# Minibinder design against a Solirubrobacter diguanylate cyclase

The target was a Solirubrobacter diguanylate cyclase with a GGDEF domain.

Target sequence, possibly a single domain: MNRRFVLPGPDVGRLLLDRLIAEGVRYGRDFALVRISVPLGTADAIAPLLSACLRDADVIVRWEADELLALLPATDRPGAERAAERLRECVDVKIAVGAAHWVGDTAYDLLARAEPKH

Starting binder: MSELEKLREEVRRELEEAFEKASGVLSAQEVKRIAKRLAKRWGQKKSFKTILRLLQEFIEEYLKEAQ

Predicted starting complex, target first:
């Protein structure tokens, strides 16, 4: 049996992000996201471990080269900060994280505010 | 058998059963489910970091074998 791990890609990530923004606009629902920079070639090993440190409703996707995106429904600013810290502590591997709570932003502005700190 | 060796075997078993049910392809959400179930069974605060370390070891082994 050929064993491998699968992670949703950027297209799925963008669909989910646009959905969260639309729900925020229409229903006033909070959410946050975290961008996670990982060492070269480590995303497939690290993503499942980071997922294990998140809530059941949270989703992690492949985003850019050696970058993951975690989408955090029903999450306010303190919750986003706690999730970022939890992710930093989740793995022994050196990662950089940036978190942002949605405050009516476009997807572009929200993602820019979550740029990982190296 | 030590407690650590018992946990290691349980992590292996959970991953192998999950791979079998999923025809060799696991999502990050399935690994999340495994980790949380094991932590609940083994005492979440004391076992979670050890479970993550064991998961990492097996995941790295599986990824090497796939190459």

All structures and binding effects described here were predicted, and none was measured.

## 1. V25S + K32S

Binder V25, in a short strand, lay against target R4 and V6. K32, in the second helix, rested on target S51, A52 and R55 and hydrogen-bonded to the backbone of R55 and D58.

Computed binding held about level, and the starting design remained the baseline. S25 only grazed its neighbors, while S32 lay on target S51 and A52 and bonded to the S51 backbone. That bond may have partly made up for the lost reach.

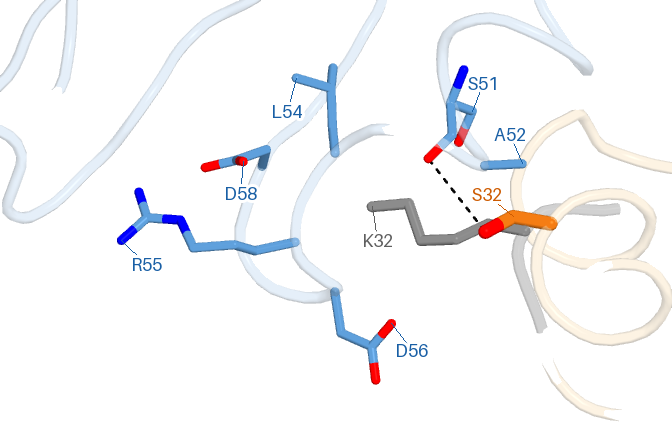
K32S near target S51, A52, R55 and D58, with the old side chain gray, the new one orange and target residues blue. In every panel, a dashed line is a polar contact in that particular model; the text follows the consensus of the predictions, so the two can differ.

## 2. Y62R + A66Y

Both changes fell late in the binder's third helix, where Y62 leaned on target R3 and F5, and A66 brushed N2 and R3.

The result was a large predicted loss, with no reliable placement of the binder. Trading an aromatic ring for a positive charge beside target R3 could have been costly, but so could the added bulk at position 66.

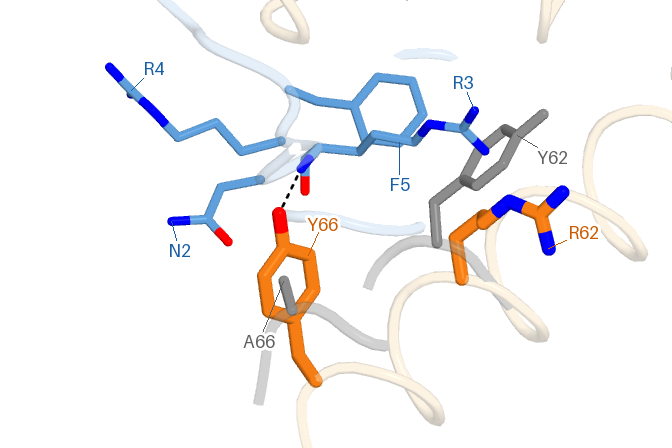
Y62R + A66Y beside target N2, R3, R4 and F5.

## 3. K32I

This variant put a branched hydrocarbon in place of the binder lysine that bonded to the backbone of target R55 and D58.

Computed binding went down sharply, and the binding mode became uncertain. Isoleucine has no side-chain hydrogen-bond donor, so it probably could not satisfy the backbone oxygens of this target loop.

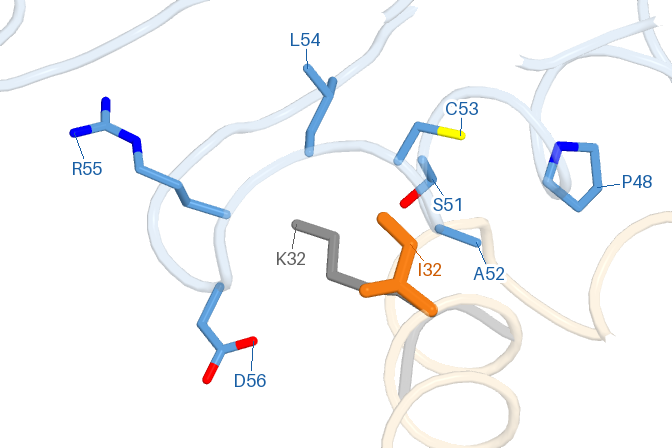
K32I, overlaid on the baseline pose, near target S51, A52, R55 and D56.

## 4. K32R

The same binder lysine, lying across target S51, A52 and R55 with its tip at the loop backbone, became arginine.

The modelled interface improved, and this variant became the baseline. R32 kept the packing and bonded to the backbone of target S51, R55, D56 and D58, as well as the S51 side chain. Its broad guanidinium group can donate hydrogen bonds in several directions, which likely suited this cluster of oxygens.

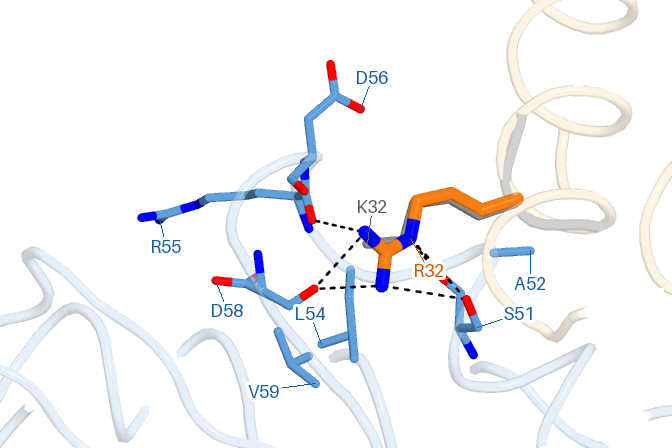
K32R among target S51, R55, D56 and D58.

## 5. F19A + R32K

F19, in the binder's first helix, sat against target R3 and F5. R32 held the network running from target S51 to D58.

A large predicted loss followed. A19 made no lasting contact, K32 lost the bonds to target S51 and D56, and binder L26 and V31 came away from target F5. Lysine had already proved less favorable than arginine, and removing the ring probably added to the damage by loosening the hydrophobic cluster around F5.

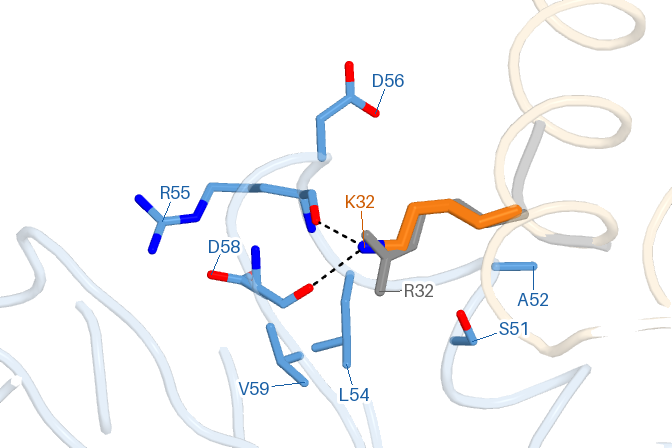
R32K near target S51, R55, D56 and D58.

## 6. V25E + L63I

In the baseline, binder V25 touched target V6, and L63, in the third helix, covered target F5, D44 and A45.

Computed binding went up, and both changes were carried forward. E25 lay along target R4 and V6 and formed a salt bridge with R4, while I63 kept the leucine's partners. Elsewhere, binder E16 lost its bridge to target R3. The new charge pair is a plausible source of the gain, though neither change was tested alone.

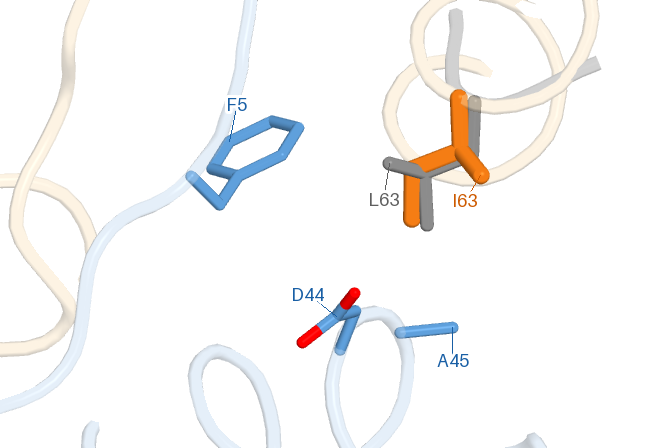
L63I against target F5, D44 and A45.

## 7. G24I

Binder G24 sat in the loop leading into the strand and made a backbone-to-backbone hydrogen bond with target R4.

The modelled interface deteriorated severely. That bond survived, and the minor shifts elsewhere did not explain the result. Glycine can adopt backbone angles that are difficult for isoleucine, so strain in the loop is one possibility.

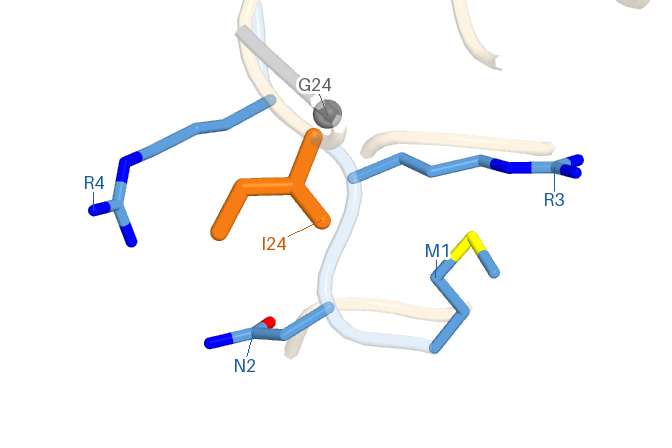
G24I next to target M1, N2, R3 and R4.

## 8. E25Y + V31F

Binder E25 paired with target R4 and touched V6. V31, in the second helix, was tucked against target F5 and P48.

There was no appreciable predicted change, so the baseline stood. Y25 kept the packing but exchanged the salt bridge for a hydrogen bond to target N2. F31 extended to target L49 and A52, while binder I63 lost touch with target F5. The rings apparently fitted, but their gains may have been offset by what they displaced.

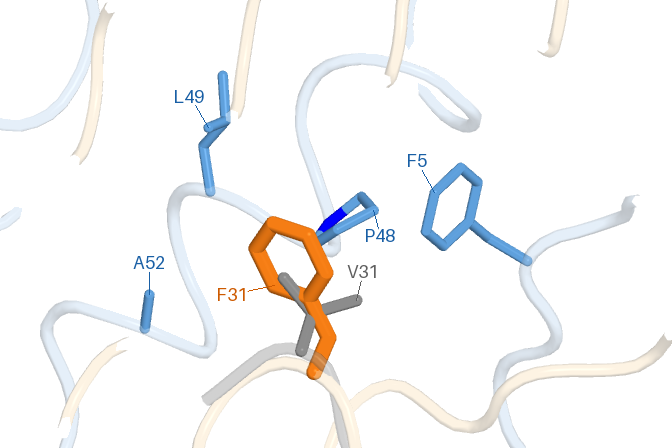
V31F beside target F5, P48, L49 and A52.

## 9. R32K + L52I

Binder R32 was bonded to target S51 and the loop beyond it, and L52, in the third helix, rested on target C53.

Computed binding stayed about the same, and neither change was kept. K32 again made fewer hydrogen bonds, and binder K49 lost its salt bridge to target D92. I52 remained on target C53, where binder F48 joined it. This packing may have compensated for the lysine, but the pair left that unresolved.

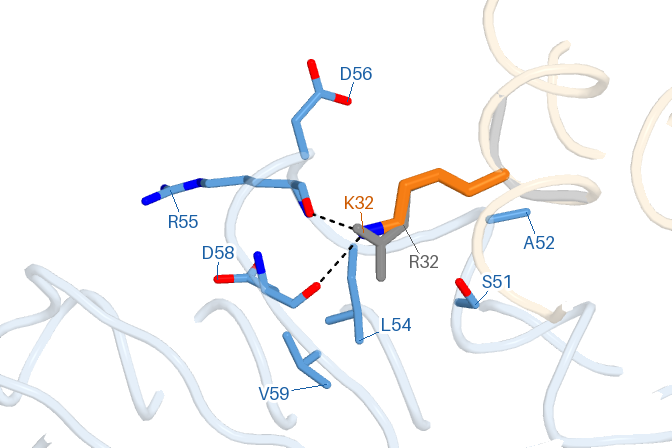
R32K facing target S51, L54, R55, D56 and D58.

## 10. L52K

This change placed a positive charge where the binder's leucine met target C53.

It brought a steep predicted loss. K52 still touched C53 and bonded to the backbone of target C90, but binder K49 lost both its bond to the target E89 backbone and its bridge to D92. The new charge may have repelled K49 while fitting poorly against a largely nonpolar patch.

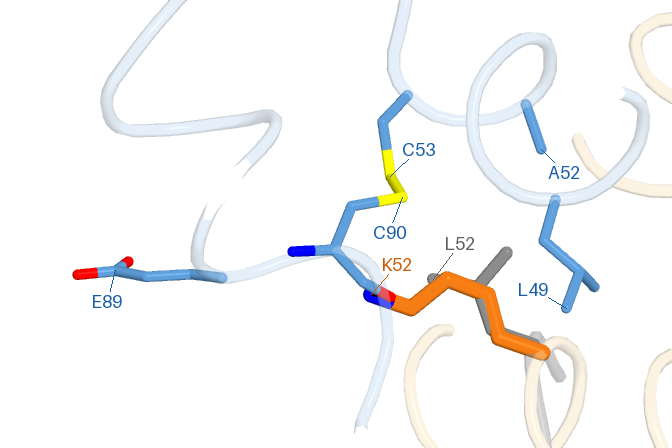
L52K near target L49, C53, E89 and C90.

## 11. L52I + Q56H

These positions were one turn apart on the binder's third helix, with L52 on target C53 and Q56 on target L49.

The pair produced a predicted gain and became the new baseline. I52 only skimmed target L49, A52, C53 and C90, H56 stayed on L49, and binder E16 regained its bridge to target R3. A histidine ring might cover leucine better than glutamine does, but the contacts offered no clear explanation, and neither change could be credited alone.

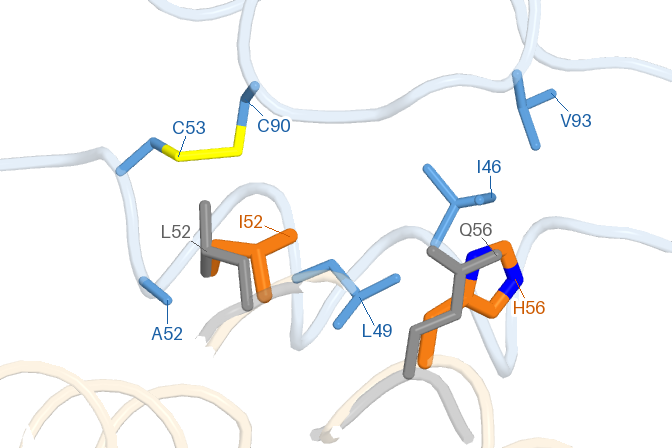
L52I + Q56H facing target L49, A52, C53 and C90.

## 12. K36E + A66L

Binder K36, in the second helix, bonded to the backbone of target L54 and formed a salt bridge with D56. A66 was in marginal contact with target R3.

Computed binding went down, and the baseline was retained. L66 settled against target R3 and R4, but E36 found no stable partner. Binder R32 took up a bridge to target D56 and lost its bonds to S51. Reversing the charge beside D56 plausibly outweighed the extra packing, although the two effects were not separated.

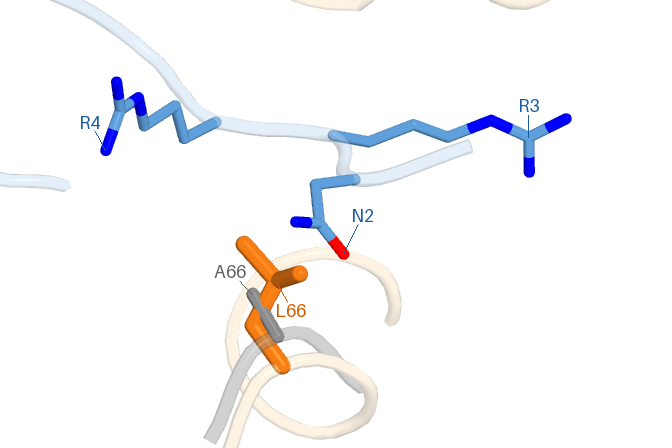
A66L beside target N2, R3 and R4.

## 13. L55A + A66R

Both binder residues belonged to the third helix and made only glancing contacts, L55 with target L49 and A66 with target R3.

The modelled interface deteriorated badly, leaving no dependable pose. L55 may have supported the binder's own fold, or R66 may have been repelled by target R3 and R4. The variant could not distinguish these explanations.

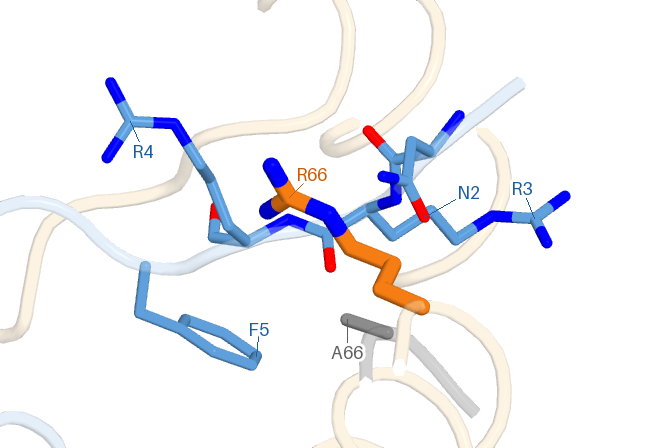
A66R, overlaid on the baseline pose, near target N2, R3, R4 and F5.

## 14. I52R

Binder I52 sat lightly over target L49, A52, C53 and C90.

With arginine there, computed binding went down heavily. R52 lay on target C53 and C90 and bonded to the C90 backbone, but binder K49 lost its links to target E89, C90 and D92. The echo of L52K suggested that a positive side chain here competes with K49, costing more than its own bond is worth.

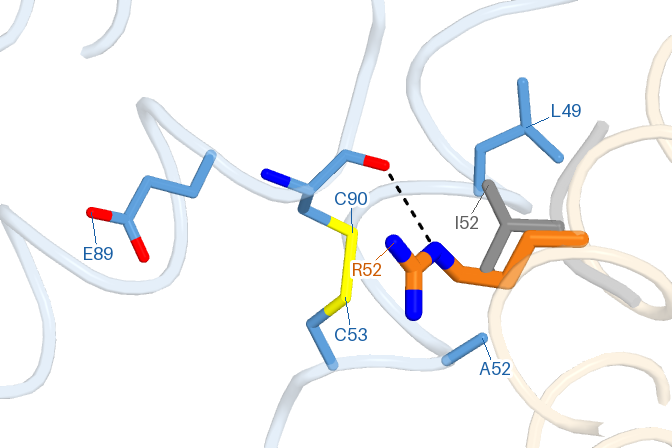
I52R near target L49, C53, E89 and C90.

## 15. R32L

Leucine replaced the binder arginine that packed along target S51, A52 and R55 and bonded to S51 and the adjoining loop backbone.

The predicted loss was large, and no convincing bound arrangement emerged. Both purely hydrophobic residues tried here had this effect, whereas arginine, lysine and, in a paired variant, serine all supported a complex. Hydrogen bonding therefore seemed more important than packing alone.

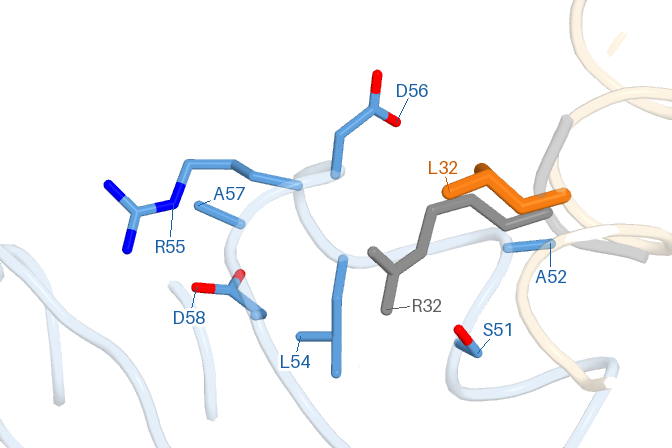
R32L near target S51, R55, D56 and D58.

## 16. E16R + F19W

In the binder's first helix, E16 formed a salt bridge with target R3, and F19 lay against target R3 and F5.

The modelled interface deteriorated markedly. R16 hardly reached target R3, W19 kept the phenylalanine's partners, and binder I59 lost contact with target P48. Charge repulsion or crowding by the larger ring could have been responsible. An earlier gain had come despite losing the E16 bridge, so its absence alone seemed an incomplete explanation.

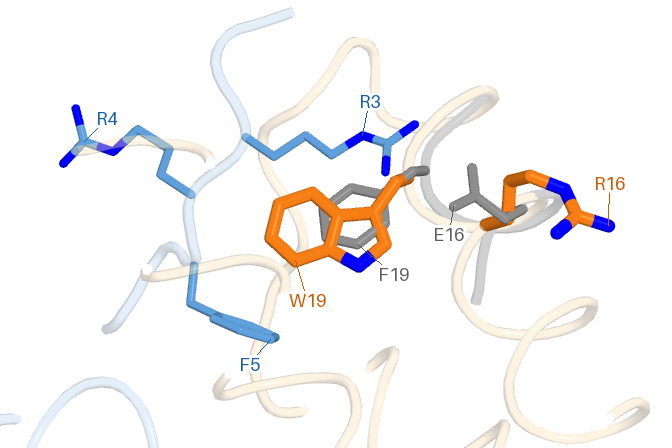
E16R + F19W against target R3, R4 and F5.

## The best design and what the predictions favor

The best design was variant 11, carrying V25E + K32R + L52I + Q56H + L63I. It showed a large predicted gain over the start and a confidently modelled interface.

Final binder: MSELEKLREEVRRELEEAFEKASGELSAQEVRRIAKRLAKRWGQKKSFKTIIRLLHEFIEEYIKEAQ

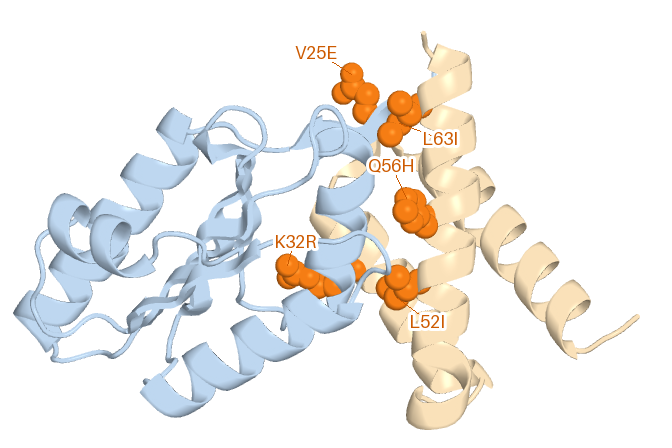
The whole final complex, with the target pale blue, the binder pale orange and side chains that differ from the start as orange spheres.

Along the target's N-terminal strand, the predictions favor backbone pairing from binder G24 and L26 to target R4 and V6, with glycine kept at position 24. Binder F19, L26, V31, I59 and Y62 enclosed target F5, and I63 covered nearby D44 and A45, so these positions appear to want hydrophobic or aromatic side chains. Binder E16 and E25 complemented target R3 and R4, although position 25 accepted other residues in paired variants.

At the target's S51 to D58 stretch, the predictions favor hydrogen-bond donors, above all arginine at binder position 32, with K36 facing target D56. Near target L49 and C53, they favor leucine or isoleucine at binder position 52, with H56 alongside the isoleucine. That leaves binder K49 free to reach target E89, C90 and D92, and binder R53 to pair with D92.

The clearest things to avoid in the binder are a purely hydrophobic residue at 32, a positive charge at 52 and isoleucine at 24. Replacing E16, F19, K36, L55 or Y62, or enlarging A66, also accompanied predicted losses, but only in pairs, so those cautions are less certain.